Q: The target is a DUF4411 family protein from Alphaproteobacteria.

Target sequence: MARYCLDTSWISNPLIEMPPDVHVSLWSKVIEMIRAGHFCWTMEIWEELNGSIHGDVGQCLADCKDECCLEVGKGPWDWERYLTLVEDYRVKYKHFISEYNGNRKGTIGVNDCSIVALGATLCLPVASMERRNTNPSPIRIRIPELCDQEGVAHFDLTELLRNERITL

Starting binder: QRRFRFRSIAFLIFLALFRQARRRFPNGSGSSGSSSSFEDALYQLYRAVRDIYRRLDDRRRRRRR

A model of the two together, with the target as the first chain:
């Protein structure tokens, strides 16, 4: 049963900073959680995952796609609420959305809106490595601030491992 | 992240069309057990367009190697 909505950064950032050839126990636990079905995502996030994450972790994500990727129009999950929330966030947060603002850096994209909308729809936390903004900005927010605004919990790598009571 | 991310723009266009479809068919027209077949069909069309762009990007990157 899914416990977290997976943003690509939760995998891709640690792959760079804590590579699997050195951090063997970390990635063994991450693969174990993926295969246990603890993560879910939508097709929009799947394309990011599939395009940017390679190696054993990437293969693990691909092996689990049919069970972990929630598809609009399929299954009992509330995909209509999901689409409604993504569209509501597109309008509400348009000023912050990179695609509408010249691909502005340091702010959310529409895929970030979609993963937070999934979290709101499923009442599940979002897993992401984006850092909280310590200085408020009228033109930039990140996933944690979007989560706060929409009442969705957010876990980075350490927070999620702690929540799962995993030590390495 | 270079190149405006066509696929994200396709998703933005779909969401705007989804809003217009909701205005034209405001109640979903079905019972609680029936999904909106038009909104689902619109989403699937968007996915098909997005997948074509993905395949074209993949072929271009491989052909140059």
């Amino acid at each position: 049963m899914a416990r977290y909505c997976l943003d690509t950064s939760w995998i891709s950032n640690p792959l760079i900073e804590m590579p699997p050839d050195v951090h063997v126990s970390l990635w063994s636990k991450v693969i174990e959680m993926i295969r246990a079905g603890h993560f879910c995502w939508t097709m929009e996030i799947w394309e990011e995952l599939n395009g940017s994450i390679h190696g054993d972790v990437g293969q693990c994500l691909a092996d689990c796609k049919d069970e972990c990727c929630l598809e609009v129009g399929k299954g009992p999950w509330d995909w209509e609420r999901y689409l409604t929330l993504v569209e509501d966030y597109r309008v509400k947060y348009k000023h912050f959305i990179s695609e509408y603002n010249g691909n502005r850096k340091g702010t959310i994209g529409v895929n970030d809106c979609s993963i937070v909308a999934l979290g709101a729809t499923l009442c599940l936390p979002v897993a992401s490595m984006e850092r909280r903004n310590t200085n408020p900005s009228p033109i930039r927010i990140r996933i944690p601030e979007l989560c706060d605004q929409e009442g969705v919990a957010h876990f980075d790598l350490t927070e999620l491992l702690r929540n799962e009571r995993i030590t390495l | 992240q270079r190149r405006f991310r066509f696929r994200s723009i396709a998703f933005l266009i779909f969401l705007a069309l989804f809003r217009q479809a909701r205005r034209r068919f405001p109640n979903g027209s079905g019972s609680s057990g029936s999904s909106s077949s038009f909104e689902d069909a619109l989403y699937q069309l968007y996915r098909a367009v997005r997948d074509i762009y993905r395949r074209l990007d993949d072929r271009r990157r491989r052909r140059r190697r």

A: Every structure and binding outcome here comes from computation rather than experiment.

Q: Imagine the starting binder with only Ser8Arg/Ala16Glu. How does its affinity compare?

A: Predicted affinity is lower. Binder Ser8 hydrogen-bonds to target Glu99, while Ala16 grazes target Glu87 and Arg90. The variant has no reliable pose, so neither edit can be singled out. The start remains the working design.

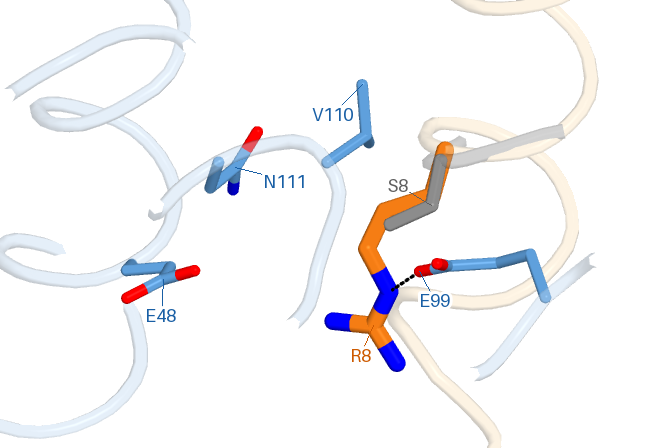
Ser8Arg, with the old side chain gray, the new one orange, and target Glu48, Glu99, Val110 and Asn111 blue. Only one of the repeated predictions is pictured each time, with dashes for its possible hydrogen bonds; the discussion ignores those that don't recur across predictions.

Q: True or false: Phe4Leu/Arg19Ile/Ser36Thr weakens binding.

A: True, it is predicted to be far weaker. Binder Arg19 forms salt bridges with target Glu87 and Asp88, which isoleucine cannot do. That may matter, though the other edits could contribute and the new contacts are uncertain.

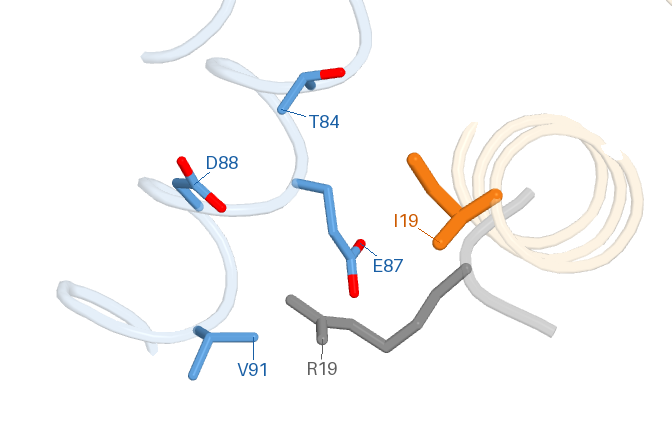
Arg19Ile beside target Thr84, Glu87, Asp88 and Val91.

Q: Is Phe11Gln/Arg19His/Asp40Tyr worth pursuing for binding?

A: No, modelled binding is much worse, with no dependable pose. Binder Phe11 rests against target Glu44, Val86, Val110 and Ser114. Glutamine probably sacrifices hydrophobic packing there, while histidine at 19 lacks arginine's steady charge.

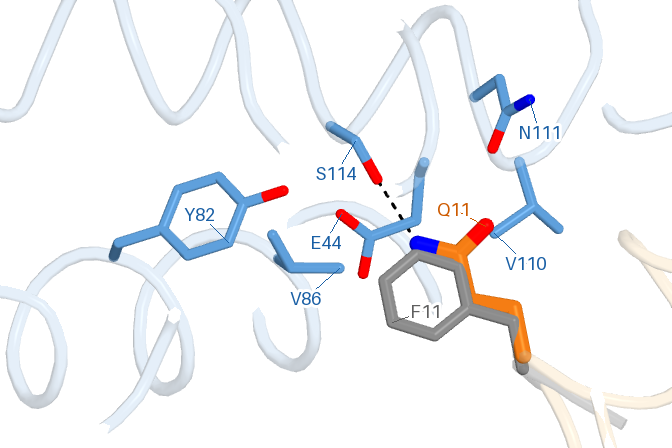
Phe11Gln with target Glu44, Val86, Val110 and Ser114.

Q: Does Ser8Val/Leu15Ser/Arg19Ser bind less or more avidly than the working design?

A: Far less avidly, by prediction. Binder Leu15 lies against target Val86, Glu87 and Arg90. No clear pose emerges, but the edits plausibly strip the first helix of this packing, a hydrogen bond and salt bridges together.

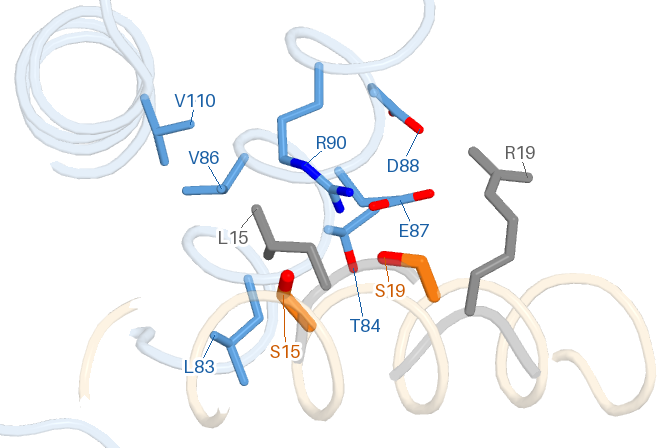
Leu15Ser/Arg19Ser with target Val86, Glu87, Asp88 and Arg90.

Q: Suppose the only edits are Ala16Ser/Arg19Lys/Arg22Asn. What happens to affinity?

A: Computed affinity falls sharply. Lysine keeps the charge facing target Glu87 and Asp88 but lacks arginine's broad hydrogen-bonding tip, and asparagine may not reach target Thr84 as Arg22 does. Without a trustworthy pose, both explanations are tentative.

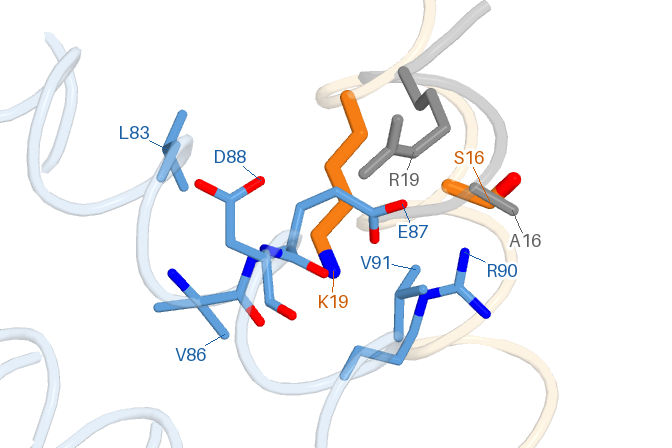
Ala16Ser/Arg19Lys overlaid on the earlier pose, with target Glu87, Asp88 and Arg90.

Q: True or false: Arg3Phe/Phe4Gln makes a weaker binder.

A: True, predicted binding weakens. Neither binder residue has a steady target contact in the working design, and the variant cannot be placed reliably, so the contacts do not explain this.

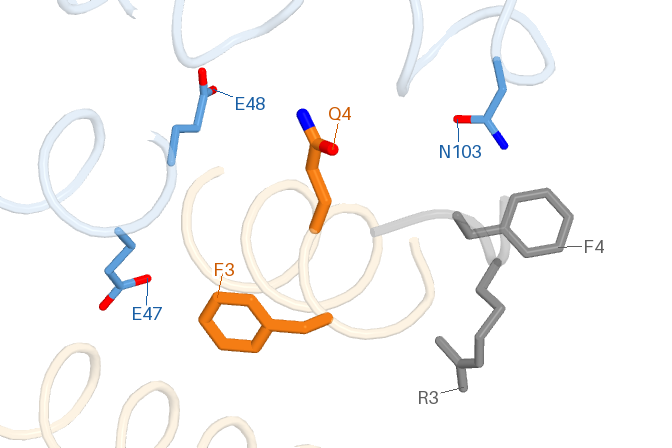
Arg3Phe/Phe4Gln overlaid on the earlier pose, with target Glu47, Glu48 and Asn103.

Q: Is Phe18Val/Gly30Asp worth following up?

A: No, it is expected to bind much worse, and its pose is uncertain. Binder Phe18 leans on target Leu83, which the smaller valine may miss. Gly30 has no steady target contact, though replacing it could constrain the binder's loop.

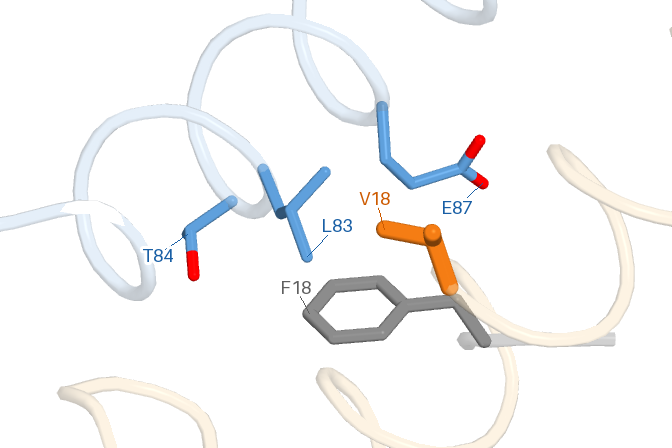
Phe18Val with target Leu83, Thr84 and Glu87.

Q: Does Glu39Arg/Tyr43Val bind less or more avidly?

A: More avidly in the prediction, so it becomes the working design. On the binder's second helix, Glu39 sits near the like-charged target Glu80; Arg39 instead forms a salt bridge with it and meets target Trp79. Val43 trades tyrosine's contacts with target Glu44, Val72 and Leu83 for Gly73 and Trp79.

Elsewhere, binder Tyr46 gains packing against target Val72, while Arg19 loses its bridge to target Asp88. Turning repulsion into attraction plausibly helps, but neither edit is tested alone.

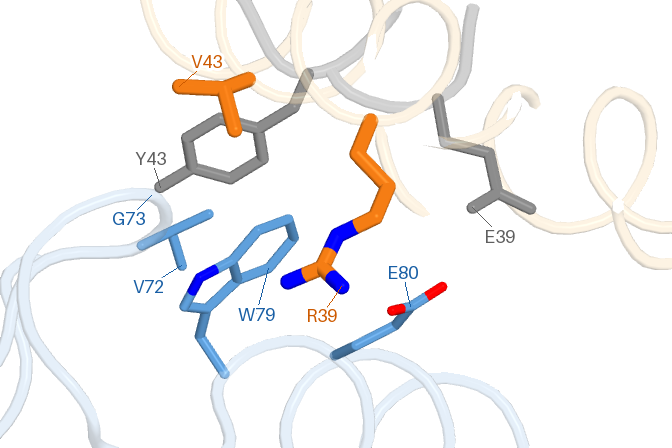
Glu39Arg/Tyr43Val, with the old binder overlaid on the new pose, beside target Val72, Gly73, Trp79 and Glu80.

Q: Imagine adding Arg5His/Arg7Lys/Leu15Glu. How does affinity compare?

A: Predicted affinity is far lower, with no reliable pose. Binder Leu15 covers target Val86 and Glu87, so glutamate would probably bring an unwelcome charge beside a hydrophobic residue and an acid. Disturbing Arg7's contact with target Glu47 may also count.

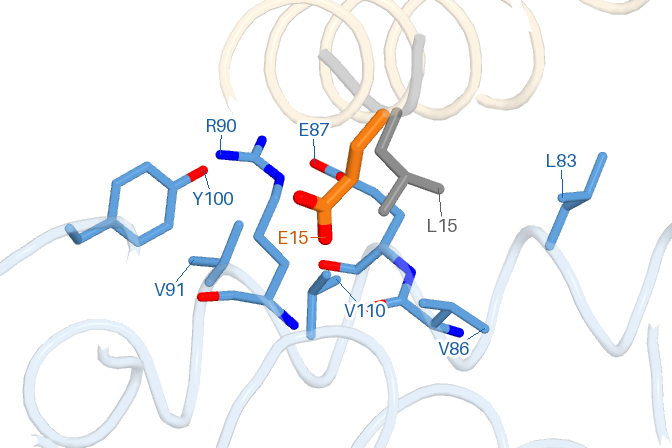
Leu15Glu overlaid on the earlier pose, with target Val86, Glu87 and Arg90.

Q: True or false: Tyr46Ala weakens binding.

A: True, and the computed loss is large. Binder Tyr46 hydrogen-bonds to target Glu44 and nestles against it and Val72. The new pose is uncertain, but this lone edit suggests that the ring, the hydroxyl or both matter.

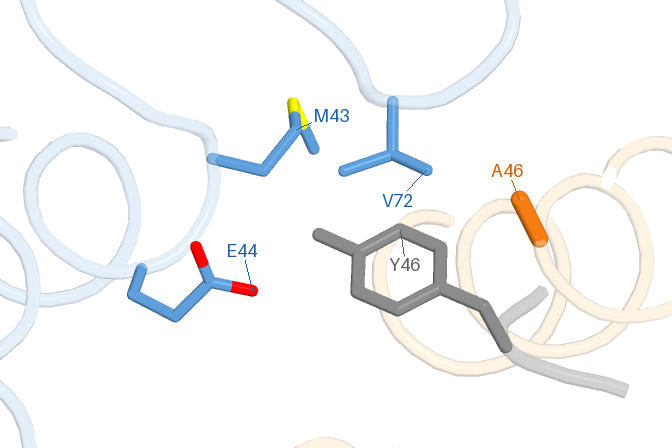
Tyr46Ala with target Met43, Glu44 and Val72.

Q: Is Phe38Tyr worth pursuing?

A: Yes, it is predicted to bind better, and it joins the working design. Binder Phe38 has no steady target contact, whereas tyrosine brushes target Glu80, and binder Leu42 now meets target Leu83. With so faint a direct contact, the benefit may be indirect.

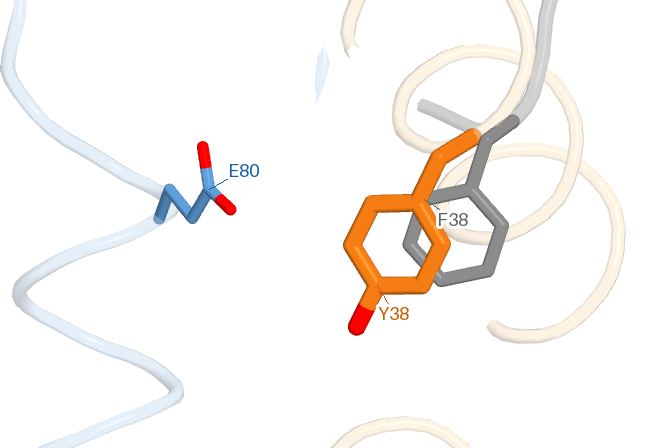
Phe38Tyr beside target Glu80.

Q: Does Arg2Phe/Arg3Tyr/Phe4Arg bind less or more avidly?

A: Far less avidly, as modelled. In the current working design, Arg3 forms salt bridges with target Asp112 and Glu130, and tyrosine loses them. Arg4 only skims target Glu48, where Phe4 packs. The pose also shifts, separating binder Leu15 from target Glu87 and Arg90, so the cost may extend beyond the edited residues.

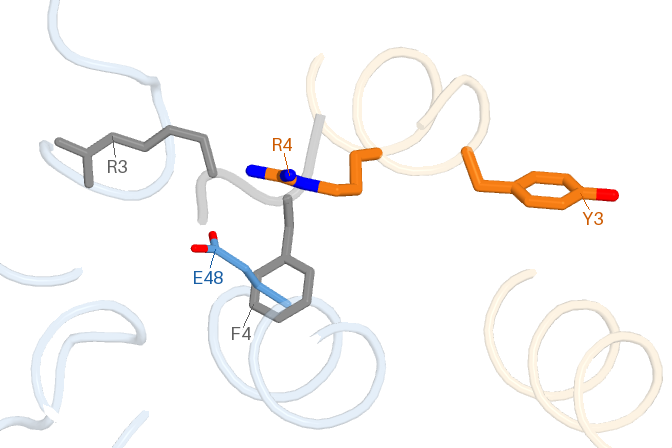
Arg3Tyr/Phe4Arg, with the old binder overlaid on the new pose, near target Glu48.

Q: Picture the working design with Arg19Lys/Leu42Gln/Tyr46Leu. Where does affinity go?

A: It is predicted to drop steeply. Binder Arg19 pairs with target Glu87, Leu42 touches target Leu83, and Tyr46 hydrogen-bonds to target Glu44. Each contact could suffer, and there is no dependable pose to show which does.

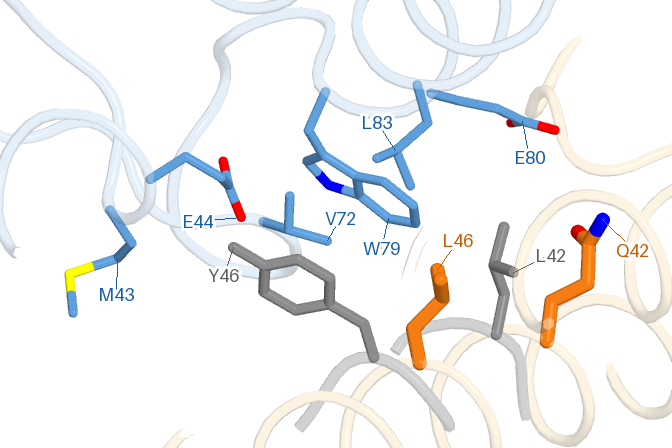
Leu42Gln/Tyr46Leu overlaid on the earlier pose, with target Glu44, Val72 and Leu83.

Q: True or false: Phe14Glu makes a weaker binder.

A: True, much weaker by prediction. Binder Phe14 sits against target Leu83. Although the new contacts are unresolved, a charged carboxylate is probably a poor substitute for an aromatic ring on this hydrophobic patch.

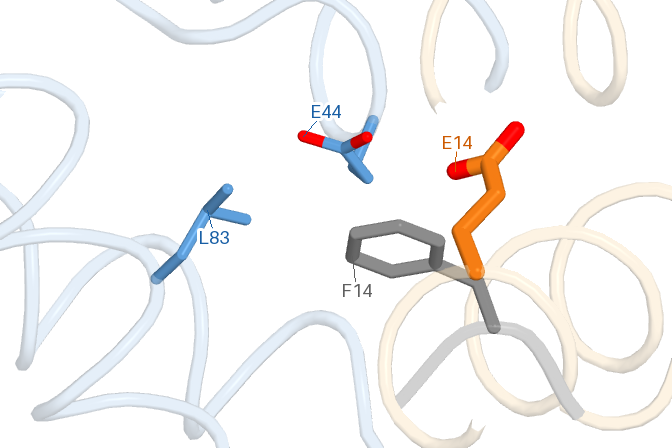
Phe14Glu with target Glu44 and Leu83.

Q: Does Arg3Thr/Phe14Tyr/Phe18Leu merit pursuing?

A: No, computed binding is far worse, without a clear pose. The edits remove Arg3's charge, add a hydroxyl near target Leu83, and replace the ring lying across target Leu83, Thr84 and Glu87. Any of these could contribute.

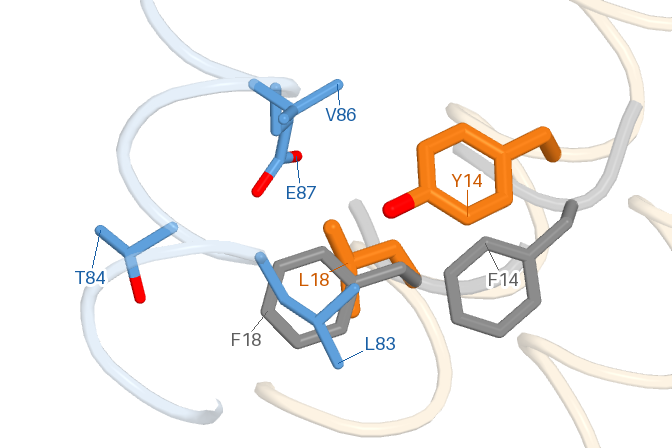
Phe14Tyr/Phe18Leu with target Leu83, Thr84, Val86 and Glu87.

Q: Is Leu12Pro/Leu15Gln/Tyr46Trp a less or more avid binder?

A: It is modelled as far less avid, and its placement is uncertain. Binder Leu12 contacts target Arg90, Glu99, Tyr100 and Val110. Proline may distort that helix, glutamine makes position 15 polar, and tryptophan may fit poorly against target Glu44.

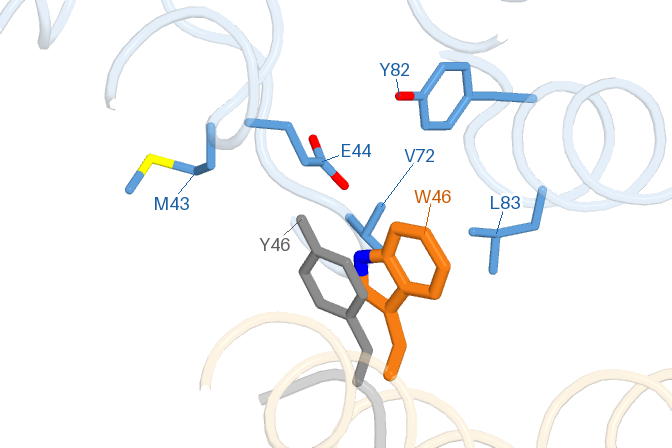
Tyr46Trp with target Met43, Glu44, Val72 and Leu83.

Q: Imagine only Gln1His/Phe11His differs. How does affinity compare?

A: Expected affinity is much lower. Binder Gln1 hardly reaches target Asn13, while Phe11 presses against target Glu44, Val86 and Val110. The smaller, more polar ring at 11 is the likelier cause, though no reliable pose confirms it.

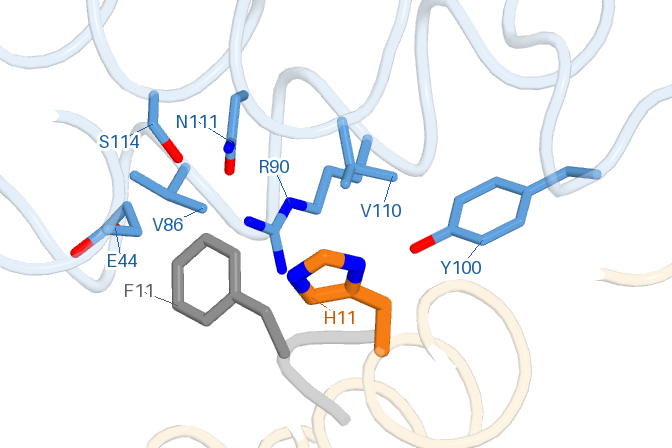
Phe11His with target Glu44, Val86 and Val110.

Q: True or false: Gln1Ser/Tyr46Asn weakens binding.

A: True, predicted binding is far weaker, with the pose unresolved. Asparagine can hydrogen-bond but is probably too short to replace tyrosine against target Glu44 and Val72. That fits the result for alanine there.

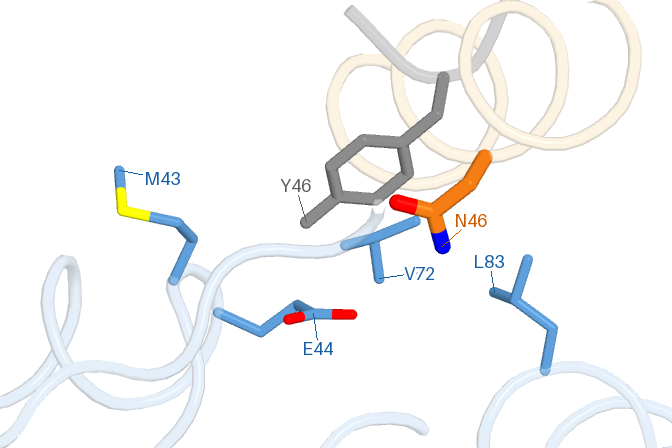
Tyr46Asn with target Met43, Glu44, Val72 and Leu83.

Q: Is Phe4Gln/Ser8Arg/Arg50Pro worth pursuing?

A: Yes, modelled binding improves, and all three edits are kept. Binder Gln4 retains contact with target Glu48 and adds a hydrogen bond to target Ser52. Arg8 replaces serine's hydrogen bond to target Glu99 with a salt bridge and reaches target Val110 and Asn111. Pro50 gives up a salt bridge to target Glu47.

The gains plausibly outweigh that loss, but no edit is isolated. Phe4Gln and Ser8Arg each appear in an earlier losing variant, so the accompanying edits or the background seem to matter.

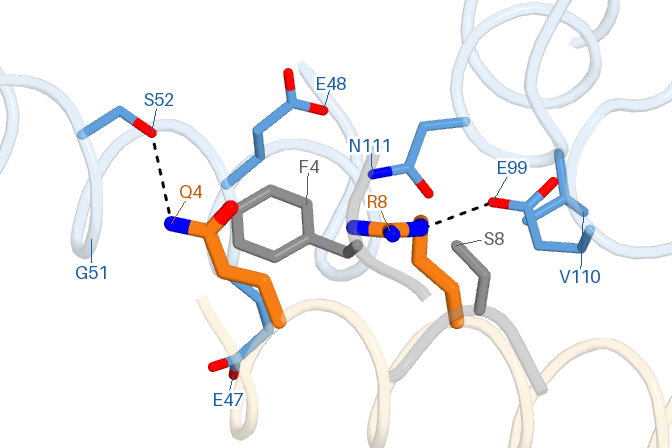
Phe4Gln/Ser8Arg with target Glu48, Ser52, Glu99, Val110 and Asn111.

Q: Which design is best overall?

A: The one carrying Phe4Gln/Ser8Arg/Phe38Tyr/Glu39Arg/Tyr43Val/Arg50Pro. It is predicted to bind far better than the start, with a confidently modelled interface.

Final sequence: QRRQRFRRIAFLIFLALFRQARRRFPNGSGSSGSSSSYRDALVQLYRAVPDIYRRLDDRRRRRRR

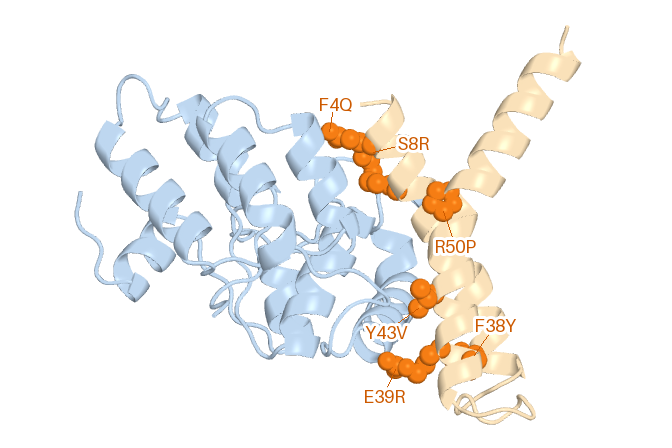
The final complex, with the target pale blue, the binder pale orange and side chains that differ from the start as orange spheres.

Q: What does this target want from a binder?

A: The predictions favor a hydrophobic face on the first helix, with Phe11, Phe14, Phe18, Leu12 and Leu15 covering the target around Leu83, Val86 and Val110. On the second helix, they favor Tyr46 against target Glu44 and Val72, and Tyr38 near target Glu80. Single edits support Phe14, Tyr38 and Tyr46 most directly.

Around that core, the favored design meets acids with arginine: binder Arg8, Arg19, Arg22 and Arg39 pair with target Glu99, Glu87, Asp88 and Glu80, respectively. It also offers polar Gln4 to target Ser52 and compact Val43 to target Trp79.

The predictions disfavor variants that shrink the hydrophobic face or make it polar, replace Tyr46, or give up Arg3 or Arg19, although those arginines only ever change alongside other residues.